The target is a bacterial catechol 2,3-dioxygenase: MITLHHTHLMATDIDATIAFWRNGFDAEVVYDTEFAGARNVFLRIGTGRIHLYDQPPKTMGQGTVHHIGIQTDELDALVRHLRQLGVSVTDIRRHPTADYAMAEGPDHLLIELFHPHTVPPELRDYFS

The starting binder is a nanobody of 121 residues: QVQLVESGGGLVQPGGSLRLSCAASGIDFSIATAGWYRQAPGKQRELVARSLASLSTRYADSVKGRFTISRDNDKSTVYLQMNSLKPEDTAVYYCNISLYNNRKYLVVDSWGQGTQVTVSS

Here is the predicted structure of the unmutated complex.
Amino acid sequence: MITLHHTHLMATDIDATIAFWRNGFDAEVVYDTEFAGARNVFLRIGTGRIHLYDQPPKTMGQGTVHHIGIQTDELDALVRHLRQLGVSVTDIRRHPTADYAMAEGPDHLLIELFHPHTVPPELRDYFS
Amino acid sequence: QVQLVESGGGLVQPGGSLRLSCAASGIDFSIATAGWYRQAPGKQRELVARSLASLSTRYADSVKGRFTISRDNDKSTVYLQMNSLKPEDTAVYYCNISLYNNRKYLVVDSWGQGTQVTVSS
């Protein structure tokens, strides 16, 4: 079996990055240890996984990875919450089947926040 | 400086109830993440329940349906209502309050002193 297990992020300030994910997205710290001279931290968000390494990224912002996606059932509330934490979030774009907004995380990470509220039957399992 | 005052622990019989309280000062509680953790002797500290501001709550599987986390932002207080208590719930319970505020470059992660809960006949 092959599965996409996690996204690995570099962190200029790993404590601030952990706090961003914990307080913004209810991330759980599953493992926090040292690897190769720096902290190596595993986060869980719902069924998804993010790993953090305490080294600054070589480049910041968009590259081959344009953004990562966070699905939510409560997009309006999540956007309001992140803005209260001082996170930059765009206006919500509303479409017949889904809504989305873009947030900026630590080290200029681009994050898509999306709510697939009217899922076609053929995509129900894909967005569950 | 963030200060936490925990209360409500004690000795209770199996099947009984307790309500833990944690009052926070020195922080914008309304946007903070508040949670309860516990540690039994010889075991690692584990999450019991967590409230992400007013957005969501999460429970450990072992307490779902028996424990309820709630918050009162006017009193800057988080509560843990513990019903149907079992001997396995015996532990020191810790309040955790954390905050991320990007506008002020503020990161807070504060822990209470712990309150003992003992479930015994």

The site includes a helical stretch of the target bearing A16, A19, F20, R22 and N23, the loop residue D26, and a second helical stretch from A77 to L85 that leads into G86. Numbering runs sequentially along each chain, with no antibody scheme. Every structure and binding effect described here is computed, and none is measured. Each step changes the incumbent, the best nanobody so far, and is compared with it.

What happens when D28I, L55I and S98D are made together?

Prediction: The variant underperforms by a wide margin in silico, with no reliable pose. In the incumbent, CDR2's L55 rests on the target's A77, L78 and H81, and CDR3's S98 hydrogen-bonds to its N23, while D28 has no stable partner. Branching at 55 or charge at 98 could be responsible, but this step cannot separate them.

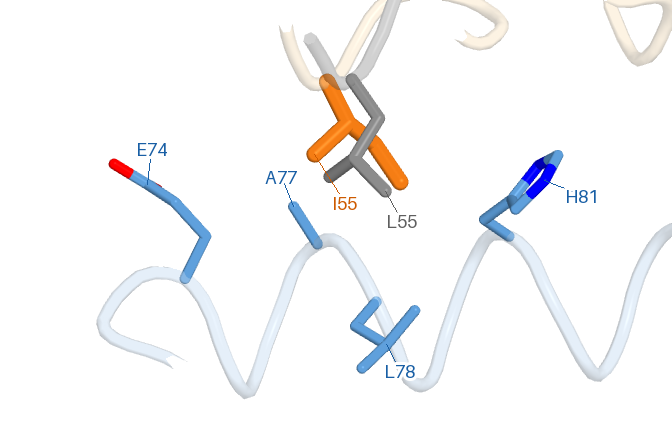
L55I beside the target's A77, L78 and H81, with the old side chain gray, the new one orange and target residues blue. In every panel, a dashed line is a polar contact in that particular model; only those that persist from model to model count as bonds in the text.

What does L52S do in CDR2?

Prediction: Predicted affinity decreases. Leucine lies against the target's N23, D26 and H81, whereas serine makes no lasting contact. The binder's S54 gains a hydrogen bond to H81, but its L55 leaves the target's A77 and L78. Leucine's bulk probably helps seat the whole loop.

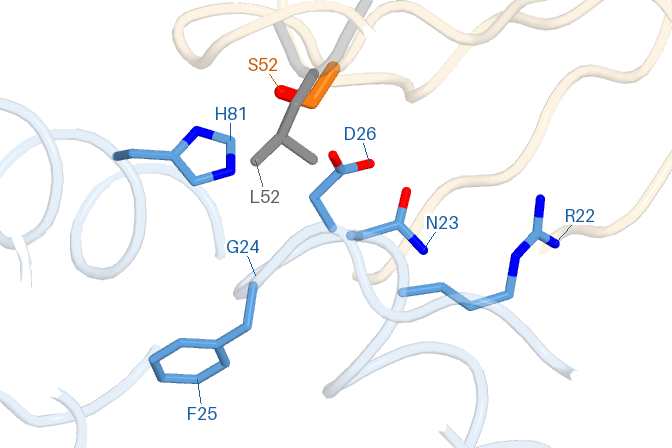
L52S with the target's N23, D26 and H81.

How do A53L, R58Y and L99F fare?

Prediction: Predicted affinity decreases sharply, and no dependable pose emerges. The binder's A53 and L99 only graze the target's H81 and N23, respectively, so larger side chains may crowd them. Tyrosine also cannot keep R58's salt bridge to the target's D26.

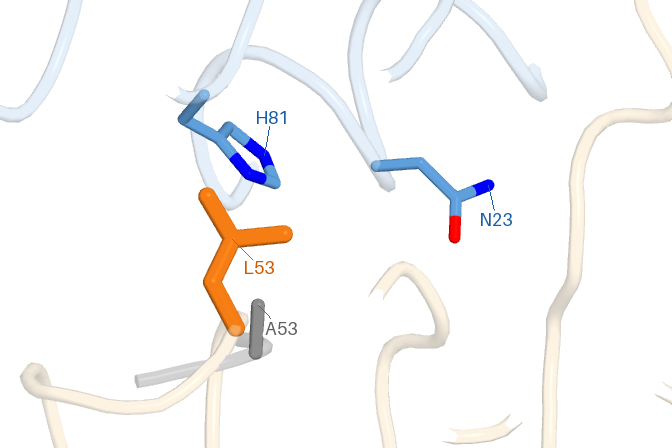
A53L near the target's N23 and H81, with the variant laid onto the earlier pose.

What follows from N102D in CDR3?

Prediction: It underperforms in silico. Aspartate keeps the backbone hydrogen bond to the target's L85 and the packing on G86, but loses the hydrogen bond to G86's backbone. The binder's R103 also loses its bond to the backbone of the target's R83. Asparagine's amide can donate a hydrogen bond and aspartate cannot, which may explain the difference.

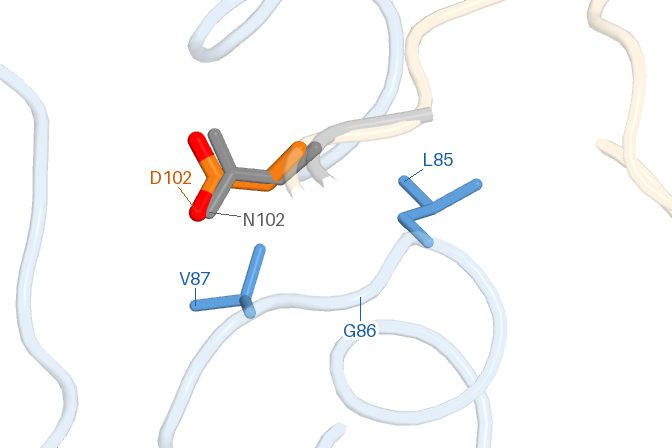
N102D beside the target's L85, G86 and V87.

What about S56I, N96D and Y100V?

Prediction: This combination underperforms heavily in silico and cannot be placed with confidence. In the incumbent, Y100 covers the target's A19, F20 and N23, N96 hydrogen-bonds to its R22, and S56 brushes its D26. Valine may be too short to replace the ring, though any of the changes could contribute.

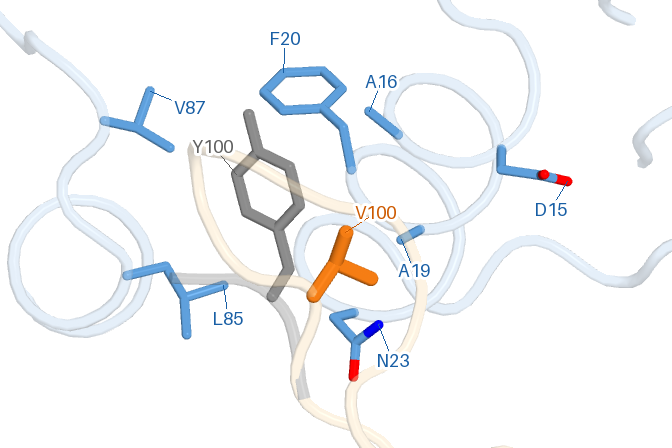
Y100V near the target's A19, F20 and N23, with the variant laid onto the earlier pose.

Where do I31L, R50I and V107I lead?

Prediction: Predicted affinity decreases, and the nanobody adopts a different pose. Binder position 31 moves from the target's Q84 and L85 to the target's T90, R93 and Y100, and position 107 moves from its A16 and A19 to its H66. R50's salt bridge and hydrogen bond to the target's D26 give way to a faint touch of isoleucine on G61. Losing that charged anchor may contribute to the move.

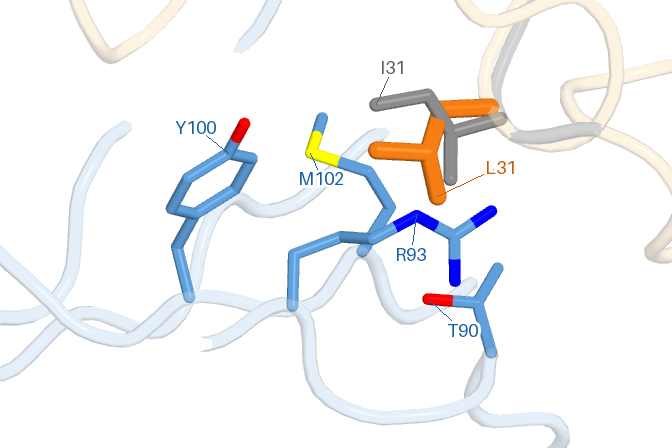
I31L near the target's T90, R93 and Y100, with the old binder laid onto the new pose.

How does the binder respond to I31V, L52Q and L55E?

Prediction: A large decrease in predicted affinity comes with no trustworthy pose. The two CDR2 leucines, which flank the target's H81, become polar or charged, and the side chain against its Q84 and L85 shortens. Together these changes plausibly remove too much nonpolar packing.

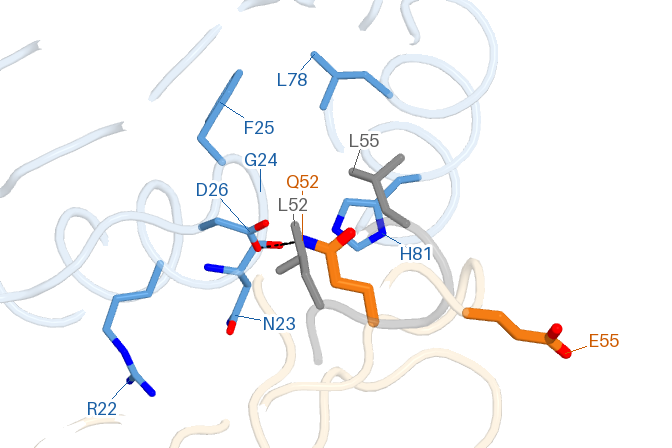
L52Q and L55E near the target's D26, L78 and H81.

What is the effect of Y100M?

Prediction: Methionine underperforms tyrosine in silico. It keeps the contacts with the target's A19, F20 and N23 and adds L85. The binder's L99 gains a backbone hydrogen bond to N23, while its N102 loses the bond to the backbone of the target's G86. The contacts do not clearly explain the decline, though a rigid ring may hold CDR3 better than a flexible chain.

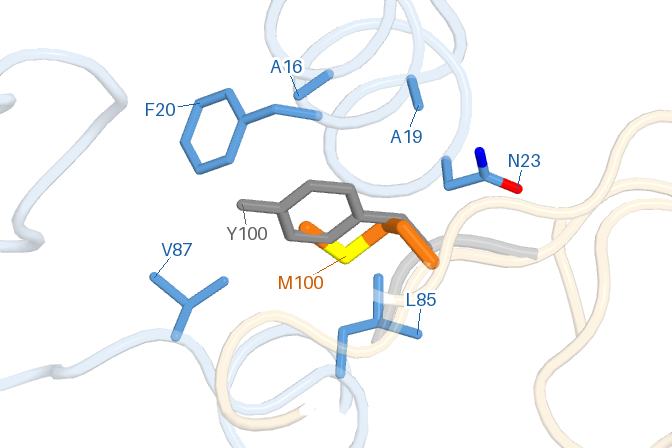
Y100M with the target's A19, F20, N23 and L85.

What does R58Y do alone?

Prediction: Predicted affinity decreases steeply, leaving no credible pose. Arginine reaches from CDR2 to form a salt bridge with the target's D26, and neutral tyrosine cannot supply that charge. This change alone could account for the earlier result with A53L and L99F.

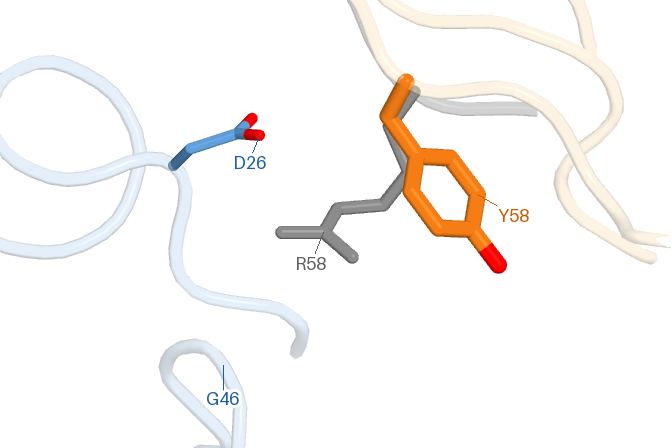
R58Y near the target's D26 and G46.

How does T33R play out in CDR1?

Prediction: It underperforms markedly in silico, and the pose shifts. Threonine's hydrogen bond to the target's N23 is replaced by a salt bridge to D26 and a bond to the backbone of R22, close to R22's own positive charge. The binder's R58 loses its salt bridge to D26, and its R50 loses the bond to D26's backbone. Despite extra packing from binder positions 52, 53 and 99, the added arginine seems to compete with the existing ones.

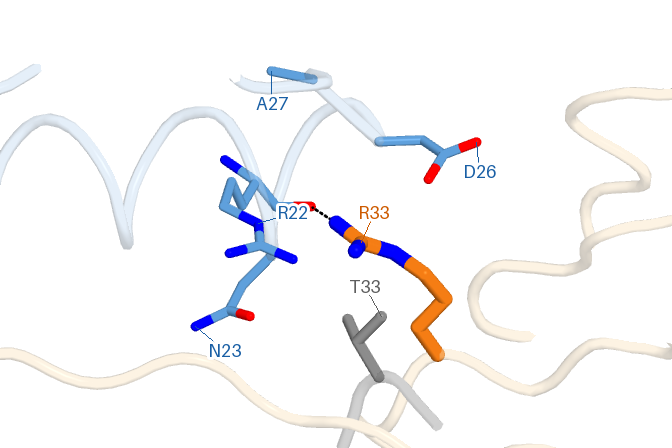
T33R with the target's R22, N23 and D26.

What comes of I31W, A53L and Y100W?

Prediction: Predicted affinity decreases greatly, with no pose to rely on. Each change adds bulk: position 31 at the target's Q84 and L85, position 53 at its H81, and position 100 at its A19, F20 and N23. Crowding is plausible but cannot be traced to one position.

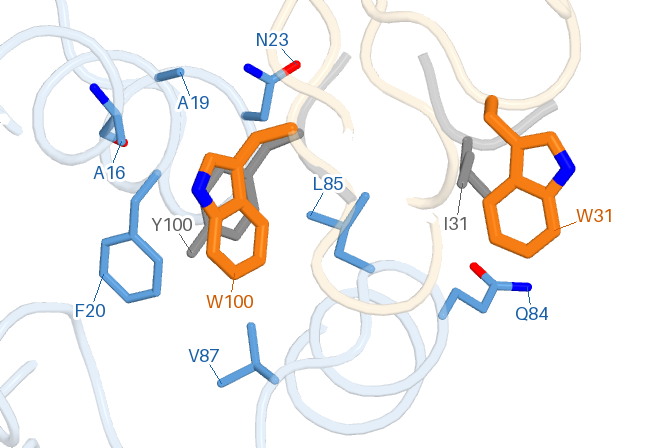
Y100W and I31W near the target's F20, N23, Q84 and L85.

And I31T, S98W and Y100W?

Prediction: The design underperforms badly in silico and finds no convincing placement. Threonine offers less nonpolar surface to the target's Q84 and L85. The two tryptophans may not fit around its N23, where S98 forms a hydrogen bond and Y100 packs in the incumbent.

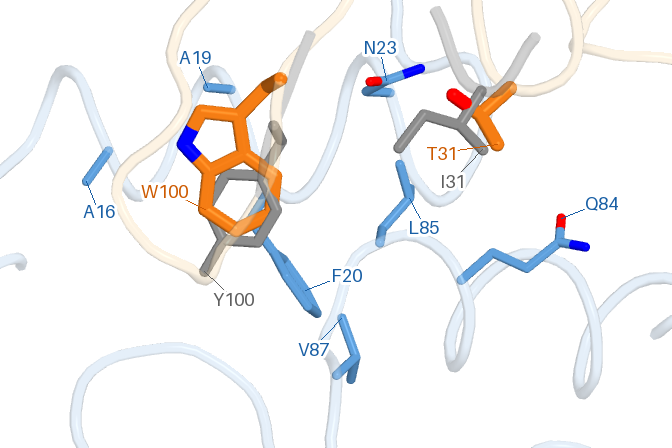
Y100W and I31T near the target's F20, N23, Q84 and L85.

What results from L52R, N102L and R103L?

Prediction: Predicted affinity decreases severely, and the pose is unresolved. Arginine puts a charge where leucine packs against the target's N23, D26 and H81. In CDR3, leucine side chains cannot hydrogen-bond to the target's backbone at G86 and R83. Either effect could matter.

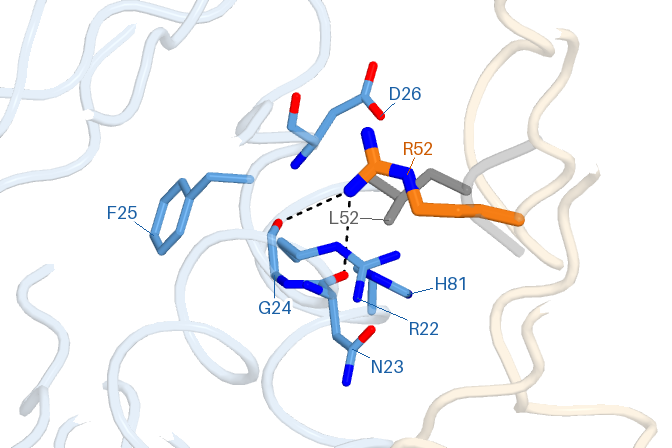
L52R near the target's N23, D26 and H81.

How do L52Y, R58K and Y100H compare?

Prediction: They underperform the incumbent by far in silico, without a reliable pose. Lysine keeps the charge facing the target's D26 but lacks arginine's broad hydrogen-bonding group. Tyrosine adds bulk by its H81, and histidine offers a smaller, more polar ring to its A19 and F20. The individual effects remain unknown.

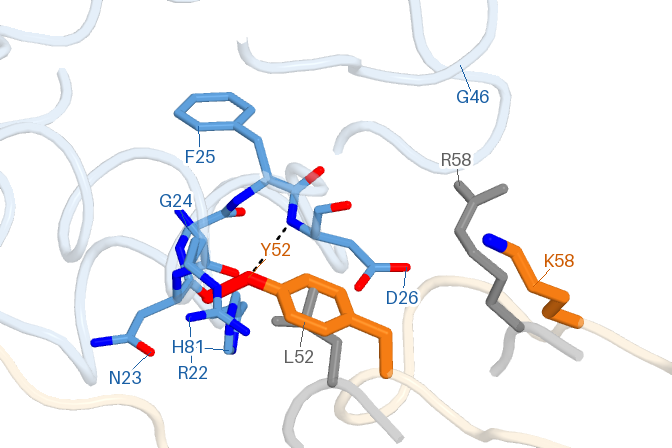
L52Y and R58K near the target's F25, D26 and H81.

What happens with A34V, A53P and Y105G?

Prediction: This variant outperforms in silico and becomes the incumbent, carrying all three changes forward. Proline packs on the target's H81, which alanine only grazes, and may stiffen CDR2. Positions 34 and 105 have no stable target contact before or after, so any effect is probably indirect. No single change can take the credit.

Elsewhere, the binder's L55 reaches the target's E74, and its R50 packs on R22 and hydrogen-bonds to R22's backbone instead of D26's. The binder's I31 leaves the target's L85, and its T33 loses the bond to N23.

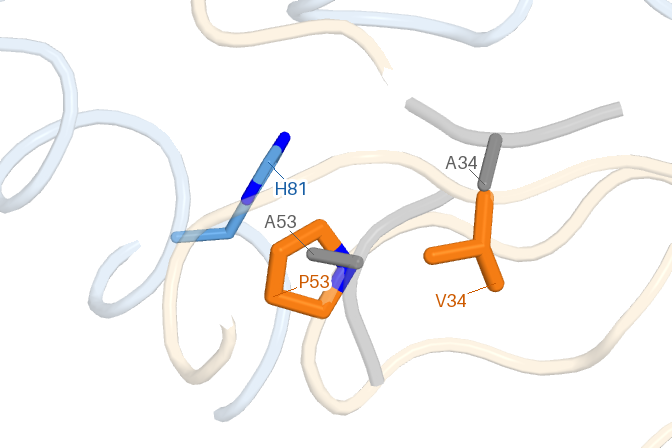
A53P and A34V, with the target's H81.

What does S98G do in CDR3?

Prediction: Predicted affinity increases, and this variant becomes the incumbent. Glycine gives up serine's hydrogen bond to the target's N23 and only skims it. However, the binder's T33 regains its bond to N23 and its L52 packs there. Its N102 also recovers the bond to the target's G86 backbone while leaving V87. Removing the side chain may let the neighbors settle closer.

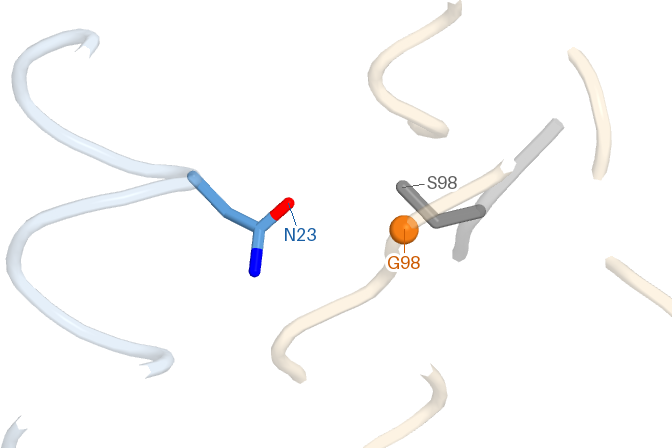
S98G beside the target's N23.

How does Y100D fare?

Prediction: It underperforms substantially in silico, with a shifted pose. Tyrosine now covers the target's A19, F20, N23 and L85, while aspartate holds no contact. The binder's N102 loses its bond to the target's G86, and its V107 leaves A16. A short, charged side chain appears ill suited to this largely nonpolar patch.

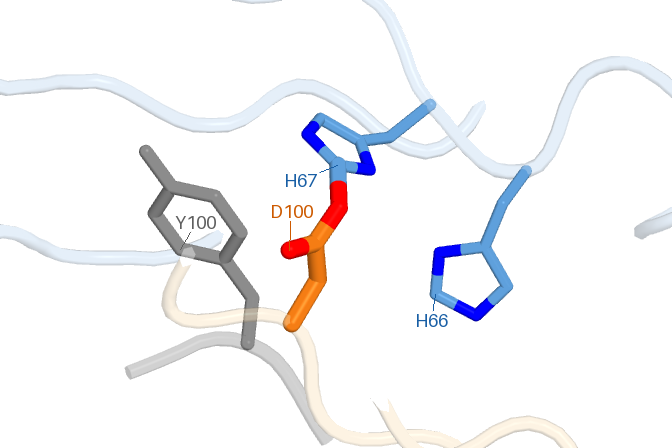
Y100D with the target's H66 and H67, the old binder laid onto the new pose.

What about L52Y, L99F and N102L?

Prediction: Predicted affinity decreases drastically, and no pose is well supported. Rings replace L52, which sits against the target's N23, F25, D26 and H81, and L99, which just reaches N23. Leucine at 102 also removes the amide next to the target's G86. Crowding and lost hydrogen bonding are both possible causes.

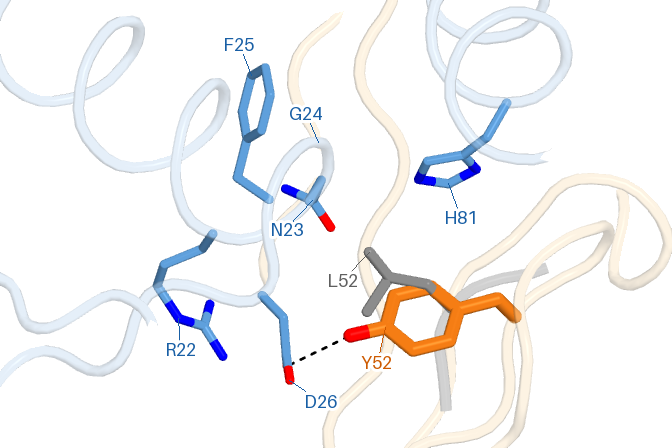
L52Y near the target's N23, F25, D26 and H81.

The best design overall carries A34V, A53P, S98G and Y105G. It far outperforms the start in silico, and its interface is predicted with confidence: QVQLVESGGGLVQPGGSLRLSCAASGIDFSIATVGWYRQAPGKQRELVARSLPSLSTRYADSVKGRFTISRDNDKSTVYLQMNSLKPEDTAVYYCNIGLYNNRKGLVVDSWGQGTQVTVSS

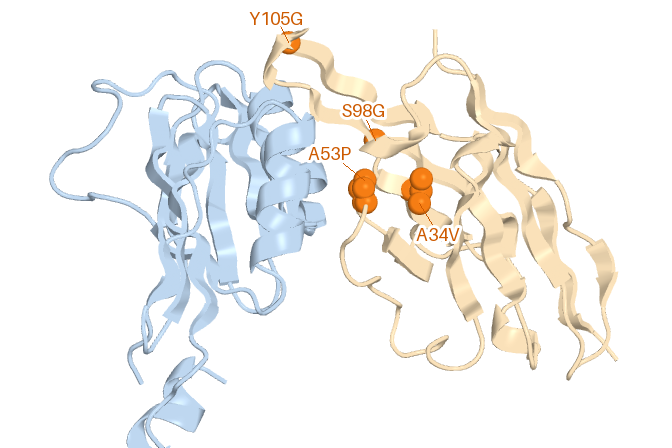
The whole final complex, with the target pale blue, the binder pale orange and side chains that differ from the start as orange spheres.

What does this target want from a binder?

The predictions favor tyrosine at binder position 100, over the target's A19, F20, N23 and L85, and leucine at 52, against its N23, F25, D26 and H81. They also favor arginine at 58 for the target's D26, asparagine at 102 for the backbone near its G86, and threonine at 33 with glycine at 98 around its N23. Single changes support each of these choices.

Other positions are supported only by contacts or grouped changes. The binder's P53 and L55 pack on the target's H81, I31 on Q84, and V107 on A16 and A19. Its R50 pairs with the target's D26, Y37 and D109 engage R22, S56 bonds to E74, and R103 bonds to R83's backbone.

The predictions disfavor serine at 52, methionine or aspartate at 100, aspartate at 102, tyrosine at 58 and an extra arginine at 33. Combinations that add bulky side chains around the target's N23 and H81 also fare poorly.